# Exploring nanobody mutations against a DUF302 protein

The target is a DUF302 domain-containing protein from Conexivisphaera calida.

Target sequence: MLRTWGSYVEYRKLGRKSFQEVCEEVMPVAEKNGLGVVGGLDMSGTLRSKGFAFPDMRIFLLCNAAYANIFLSAAPEMVSILPCHLSITARDGGVEIAASLLSYLTRDMKLENDVKAVVEAADAKLKAVVDQLAS

Starting nanobody, numbered sequentially along the chain: QVQLVESGGGLVQAGGSLRLSCGASGTTSEVEAMGWYRQASGKQRELVASITLGGSIEYADSVKGRFTISRDNAKNTVYLQMNSLKPEDTAVYYCKAMFITDNTVNSYWGQGTQVTVSS

Here is the predicted structure of the unmutated complex.
Amino acid sequence: MLRTWGSYVEYRKLGRKSFQEVCEEVMPVAEKNGLGVVGGLDMSGTLRSKGFAFPDMRIFLLCNAAYANIFLSAAPEMVSILPCHLSITARDGGVEIAASLLSYLTRDMKLENDVKAVVEAADAKLKAVVDQLAS
Amino acid sequence: QVQLVESGGGLVQAGGSLRLSCGASGTTSEVEAMGWYRQASGKQRELVASITLGGSIEYADSVKGRFTISRDNAKNTVYLQMNSLKPEDTAVYYCKAMFITDNTVNSYWGQGTQVTVSS
Repeated sequence: MLRTWGSYVEYRKLGRKSFQEVCEEVMPVAEKNGLGVVGGLDMSGTLRSKGFAFPDMRIFLLCNAAYANIFLSAAPEMVSILPCHLSITARDGGVEIAASLLSYLTRDMKLENDVKAVVEAADAKLKAVVDQLAS
Repeated sequence: QVQLVESGGGLVQAGGSLRLSCGASGTTSEVEAMGWYRQASGKQRELVASITLGGSIEYADSVKGRFTISRDNAKNTVYLQMNSLKPEDTAVYYCKAMFITDNTVNSYWGQGTQVTVSS
């Protein structure tokens, strides 16, 4: 079975808004979709401070506490993949917006269906955030 | 205010069939996961079958190939087709429904329906 990178690992879209505009929108858009912004990293800023050249690139960490409680109670090892990762990368003519999908990241875990339902709900929220930021 | 109503239980001879249904009322939201559990006298409640809104299905090993779970999302209703019934399937069957909101993950249980399989 062939897998294309990105069709299962992450959900991504290209948007026409500026990098700064999209980054400023992340918190209100995430909150509208039931996700909190609990952290982030200015990846390109960090690398540029060490002398490397990169396009503008920023990571946001998104979380829903009720979902995280279910995940970590059922499978404590999920602490290694939480909170959910959203990236914003400058591209010619706009930005690339991407989120890692929990359904992929947990595919080899033996999760009960009640937990998988919460994984599905979290993925739906992440996709909605990506879609809204790209629009 | 969410209520689960089971139906379709009863008495049946070994080798027979029954179809259980469970409807969720008191909500207009889709139910994220629905399933059936059973409890035989003197035993722990155990999973029989469950199905998520996204289509993920789980069966207990003891019922695979004999039972089929399905759902009608528009009606928030789950069905369990039970074929080739055995006396060991005798139990109270409970419907379970899981609701997921932005702030909560809650499960609700029906009152149960008796299934009795005579030899």

Every structure and every effect on binding described here is a computer prediction, not a measurement.

## 1. What does Gly54→Ser/Asp102→Gly do to the starting design?

Gly54→Ser/Asp102→Gly comes out far behind the starting design in the prediction, with no reliable placement on the target.

In the starting nanobody, Gly54 in the CDR2 loop makes a backbone hydrogen bond to the target's Glu120. Asp102 in CDR3 rests against the target's Gly34, hydrogen-bonds through the backbone to Asn64 and forms a salt bridge with Lys125. Glycine at 102 cannot reach that lysine and may loosen the loop, although either mutation could be responsible. The starting design remains the current lead.

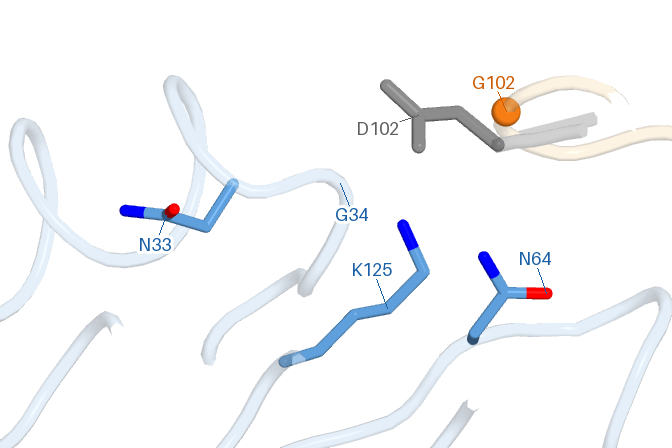
Asp102→Gly near the target's Gly34, Asn64 and Lys125, with the old side chain in gray, the new one in orange and target residues in blue. Dashes in these pictures mark polar contacts in a single prediction; some don't hold up in repeat predictions, and the text doesn't count them.

## 2. How does Asp102→Asn/Thr104→Ser fare?

Asp102→Asn/Thr104→Ser scores above the starting design in the prediction and becomes the current lead.

Asparagine is nearly the same shape as aspartate but carries no charge. It keeps the contacts with the target's Gly34 and Asn64, while the salt bridge to Lys125 becomes a hydrogen bond. Nearby in CDR3, residue 104 only grazes the target's Ala66 before and after. A negative charge at 102 therefore seems dispensable, but the contacts do not explain the gain, and neither mutation can take sole credit.

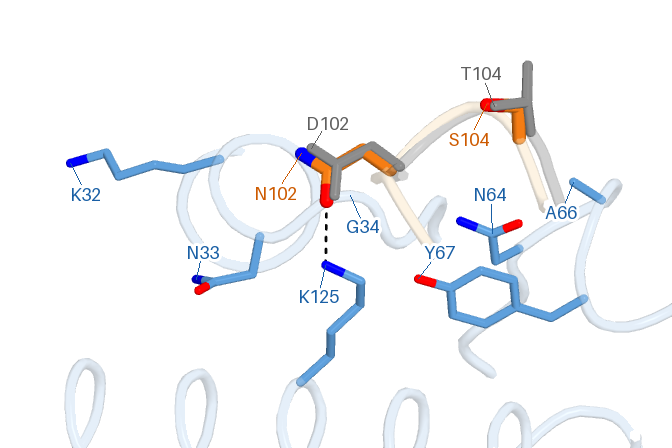
Asp102→Asn/Thr104→Ser beside the target's Gly34, Asn64, Ala66 and Lys125.

## 3. What happens with Gly54→Phe/Ser56→Gly?

With Gly54→Phe/Ser56→Gly, the prediction falls far below the current lead and gives no dependable complex.

In the lead, CDR2 meets a target helix, with Gly54 bonded to its Glu120 and Ser56 hydrogen-bonded to its Asn113 through backbone and side chain. Glycine removes the serine's hydroxyl, while phenylalanine adds a large ring beside the helix. Lost bonding or crowding could each matter. The pair is dropped.

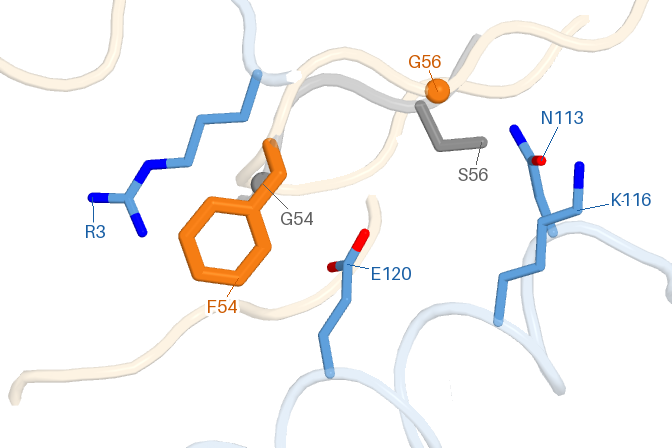
Gly54→Phe/Ser56→Gly alongside the target's Asn113, Lys116 and Glu120.

## 4. What is the effect of Ile100→Val?

Ile100→Val lands far behind the current lead in the prediction, and its position on the target is uncertain.

Ile100 in CDR3 nestles against the target's Tyr67, Ala117, Val118 and Ala121, a largely hydrophobic patch spanning neighboring helices. Valine has similar chemistry but is one carbon shorter. The result suggests that isoleucine's reach helps it fill this patch, so it stays.

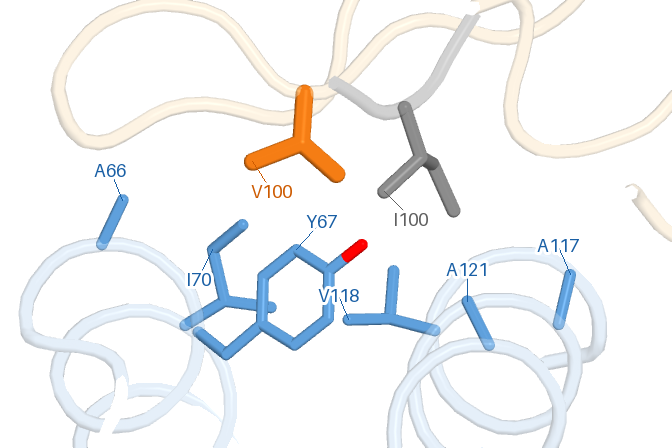
Ile100→Val among the target's Tyr67, Ile70, Ala117, Val118 and Ala121.

## 5. Where does Ser50→Arg/Thr52→Leu rank?

Ser50→Arg/Thr52→Leu scores far below the current lead, yielding no trustworthy predicted arrangement.

Both original CDR2 residues are small and carry a hydroxyl. Ser50 hydrogen-bonds to the target's Asn113, while Thr52 lies against Asn113 and Ala117 and hydrogen-bonds to Glu120. Arginine may be too long for this close approach, and leucine has no side-chain group for hydrogen bonding. Their effects cannot be separated here, and neither is kept.

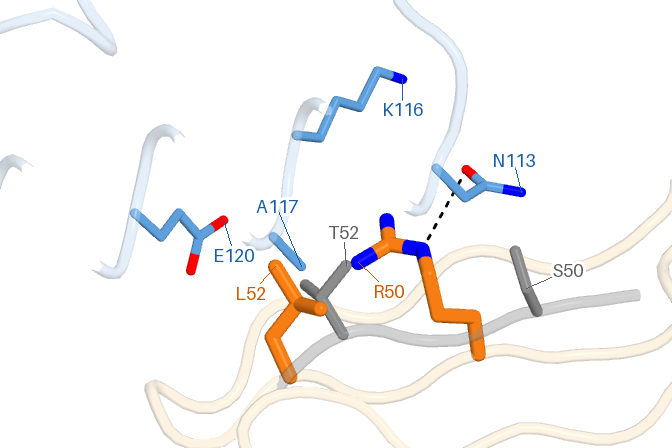
Ser50→Arg/Thr52→Leu facing the target's Asn113, Ala117 and Glu120.

## 6. How does the interface respond to Ile100→Thr/Thr101→Ser?

Ile100→Thr/Thr101→Ser comes out behind the current lead in the prediction and is not carried forward.

Thr100 still touches the target's Tyr67 and adds a hydrogen bond to it, but gives up isoleucine's contacts with Ala117, Val118 and Ala121. Ser101 merely brushes Tyr67, where Thr101 made a backbone hydrogen bond. The rest of CDR3 adjusts: Met98 picks up the target's Ala117 and Val118, while Val105 loses Val118.

The new contacts apparently do not repay the lost ones. They also leave it unclear why this pair fares less poorly than the similarly sized valine did alone.

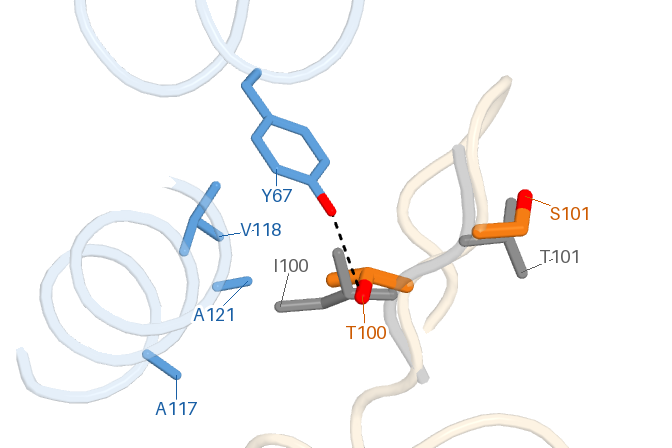
Ile100→Thr/Thr101→Ser with the target's Tyr67, Ala117, Val118 and Ala121.

## 7. What does Ser50→Leu do?

Ser50→Leu puts the design far below the current lead in the prediction, without a well-defined docking position.

This time the CDR2 serine changes alone. Leucine is bulkier and cannot reproduce its side-chain hydrogen bond to the target's Asn113. Together with the arginine variant, this suggests that the site suits a small polar residue. Ser50 is retained.

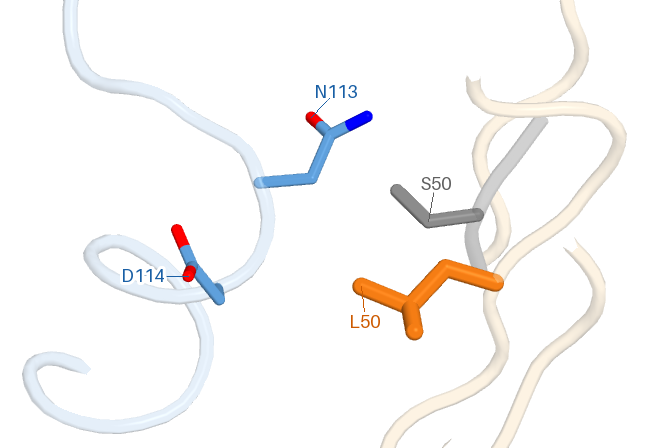
Ser50→Leu next to the target's Asn113 and Asp114.

## 8. How does Ile57→Leu compare?

Ile57→Leu scores about level with the current lead in the prediction.

Residue 57 is in CDR2, but either side chain makes only glancing contact with the target's Asn113. Exchanging hydrophobic residues of equal size probably matters little at such a peripheral position. The lead keeps Ile57.

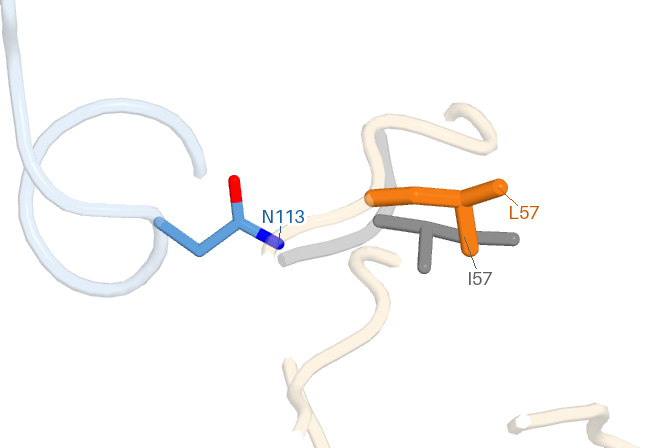
Ile57→Leu near the target's Asn113.

## 9. What comes of Ile100→Phe?

The prediction places Ile100→Phe far behind the current lead and cannot settle on a convincing complex.

Phenylalanine preserves hydrophobic character, but its broad, rigid ring may not fit where isoleucine meets the target's Tyr67, Ala117, Val118 and Ala121. Smaller, more polar and larger replacements have now all trailed, which suggests that shape matters here as well as hydrophobicity. Ile100 stays.

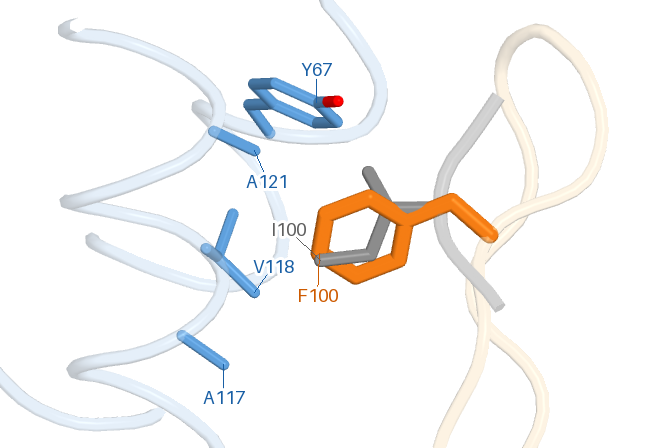
Ile100→Phe amid the target's Tyr67, Ala117, Val118 and Ala121.

## 10. How does Ser56→His/Met98→Asn perform?

Ser56→His/Met98→Asn scores far below the current lead, and its predicted placement is unreliable.

In the lead, Ser56 hydrogen-bonds to the target's Asn113, and Met98 in CDR3 lies against the adjacent Asp114. Histidine can form hydrogen bonds too, but needs more room and a different geometry. Asparagine is shorter and more polar than methionine. Either could disturb the fit along this helix, and both are discarded.

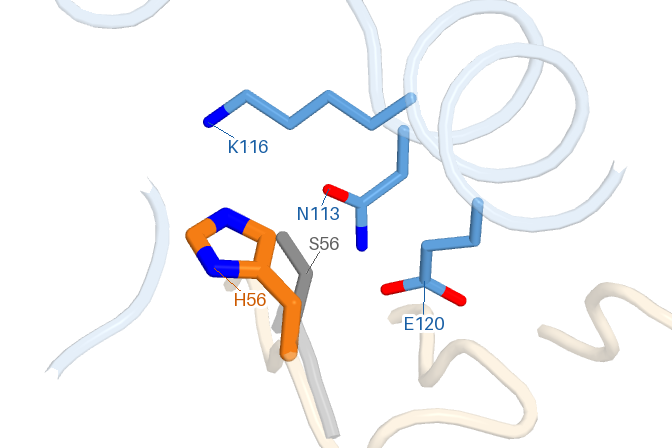
Ser56→His by the target's Asn113, Lys116 and Glu120.

## 11. What happens with Ile57→Leu/Asn103→Asp?

Ile57→Leu/Asn103→Asp comes out roughly even with the current lead in the prediction.

Residue 57 again skims the target's Asn113. In CDR3, residue 103 has only marginal contact with the target's Ala66, whether it is asparagine or aspartate. The added negative charge finds no partner on the target, which may explain the indifference. The lead is unchanged.

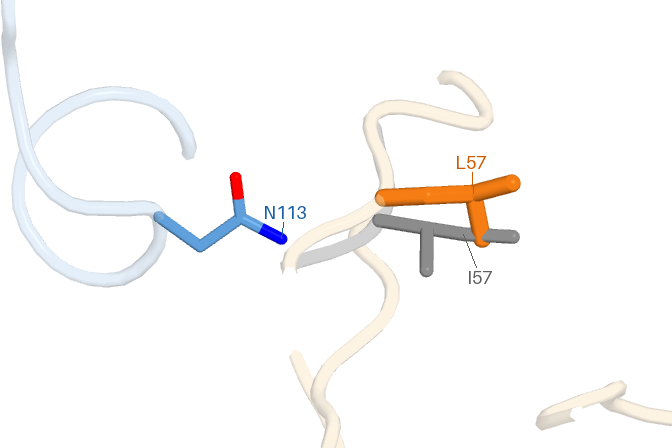
Ile57→Leu beside the target's Asn113.

## 12. What is the effect of Glu32→Asn?

Glu32→Asn comes out far ahead in the prediction and becomes the current lead, joining Asn102 and Ser104.

Glu32 in CDR1 only grazes the target's Ala117 and Ala121. Asn32 does the same and also brushes Glu120, so the contacts alone do not account for such a large gain. One plausible reason is electrostatic: a shorter, neutral side chain removes a negative charge near the target's acidic Glu120, and may relieve repulsion. Although the mechanism is uncertain, the gain belongs to this single mutation.

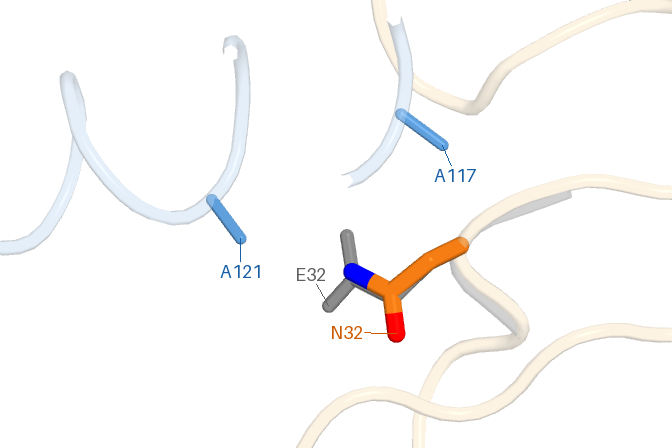
Glu32→Asn near the target's Ala117 and Ala121.

## 13. How does Ile57→Leu fare alongside Asn32?

Ile57→Leu again scores about the same as the current lead in the prediction.

Its contact with the target's Asn113 remains as faint as isoleucine's. The change in CDR1 does not appear to make this position any more sensitive, and Ile57 is kept.

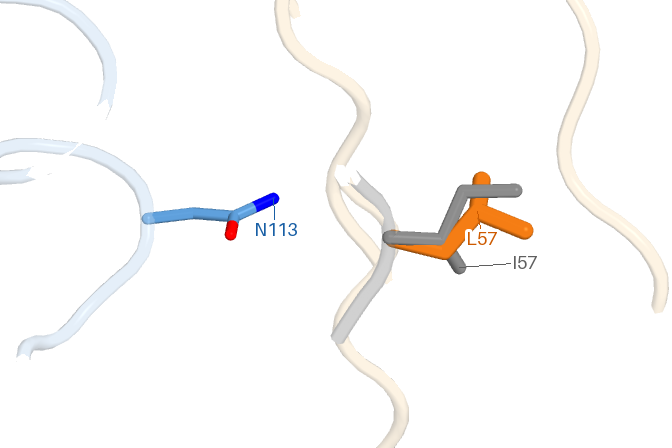
Ile57→Leu with the target's Asn113.

## 14. Where does Gly54→Leu/Asn103→Asp rank?

Gly54→Leu/Asn103→Asp is essentially tied with the current lead in the prediction and is not adopted.

Leu54 preserves the backbone hydrogen bond to the target's Glu120 and also lays its side chain against that residue. Residue 103 still just skims the target's Ala66.

So glycine is not essential at 54, at least with Asn32 present. The earlier setbacks with serine and phenylalanine may reflect their partner mutations, those particular side chains or the different lead they were made in.

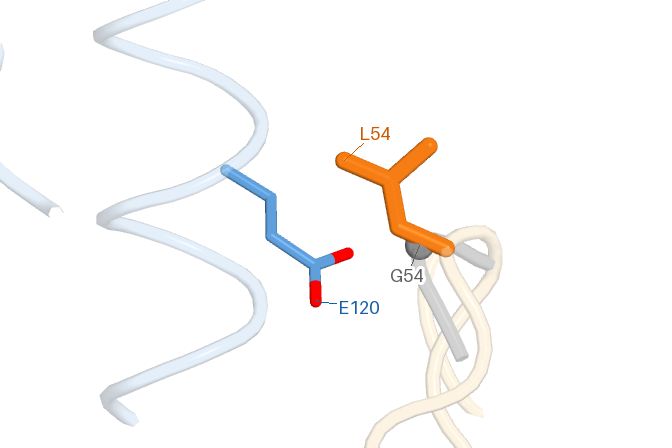
Gly54→Leu against the target's Glu120.

## 15. What does Glu30→Ser/Gly54→Leu do?

For Glu30→Ser/Gly54→Leu, the prediction is on a par with the current lead, which stays in place.

Residue 30 in CDR1 has no consistent contact with the target in either form. Leu54 again keeps the backbone bond and leans on the target's Glu120, without an evident benefit. Removing this glutamate does not repeat the gain seen at 32, suggesting that a charge's location matters more than the nanobody's overall charge.

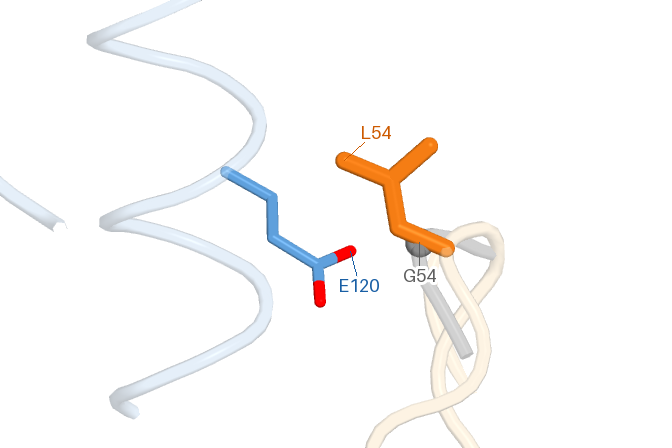
Gly54→Leu next to the target's Glu120.

## 16. How does Ala33→Lys/Ser56→Gly compare?

Ala33→Lys/Ser56→Gly scores far below the current lead in the prediction and is set aside.

Ala33 in CDR1 only lightly touches the target's Asp114 and Ala117. Lys33 reaches further, pressing against Asn113 and forming a salt bridge with Asp114. However, the nanobody's Lys96 loses its own salt bridge to Asp114, so the new lysine seems to replace an interaction rather than add one.

CDR2 loses contacts as well. Gly56 keeps only the backbone bond to the target's Asn113, Glu58 loses its hydrogen bond to that residue's backbone, and Thr52 no longer rests against the target's Glu120. Either mutation could drive the decline, though every variant that replaces Ser56 has fared poorly.

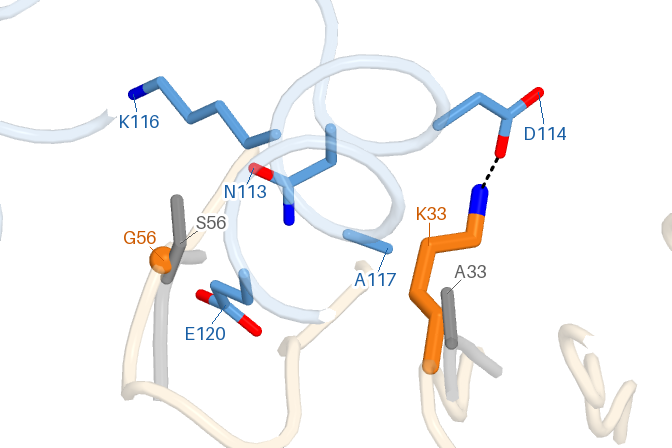
Ala33→Lys/Ser56→Gly around the target's Asn113, Asp114, Ala117 and Glu120.

## What does this target want from a binder?

The best design overall is variant 12, carrying Glu32→Asn/Asp102→Asn/Thr104→Ser. It comes out far ahead of the starting nanobody in the prediction, with moderate confidence in the modelled interface.

Final sequence: QVQLVESGGGLVQAGGSLRLSCGASGTTSEVNAMGWYRQASGKQRELVASITLGGSIEYADSVKGRFTISRDNAKNTVYLQMNSLKPEDTAVYYCKAMFITNNSVNSYWGQGTQVTVSS

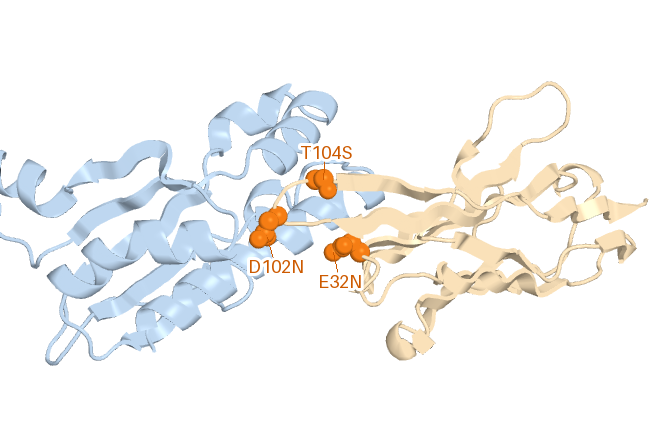
The final complex, with the target in pale blue, the nanobody in pale orange and side chains that differ from the start as orange spheres.

In CDR2, the predictions favor small hydroxyl-bearing side chains. Ser50 and Ser56, helped by Glu58, hydrogen-bond to the target's Asn113, while Thr52 and the backbone of residue 54 engage its Glu120. Only Ser50 is supported by a mutation made alone.

In CDR3, they favor a closely fitting hydrophobic center, with Ile100 against the target's Tyr67, Ala117, Val118 and Ala121. Around it, Val105 covers the target's Tyr67, Ile70 and Val118, and Thr101 makes a backbone hydrogen bond to Tyr67. The nanobody's Lys96 supplies a positive charge for the target's Asp114, with Met98 alongside. At 102, a neutral amide is enough to engage the target's Lys125.

At the rim, the clearest preference is for neutral asparagine over glutamate at nanobody position 32. The substitutions tried at 30, 57 and 103, and leucine at 54, make little difference.

The predictions argue against shrinking or enlarging Ile100 and against bulk at 50. More tentatively, they discourage replacing Ser56 or adding a lysine that competes with Lys96 for the target's Asp114.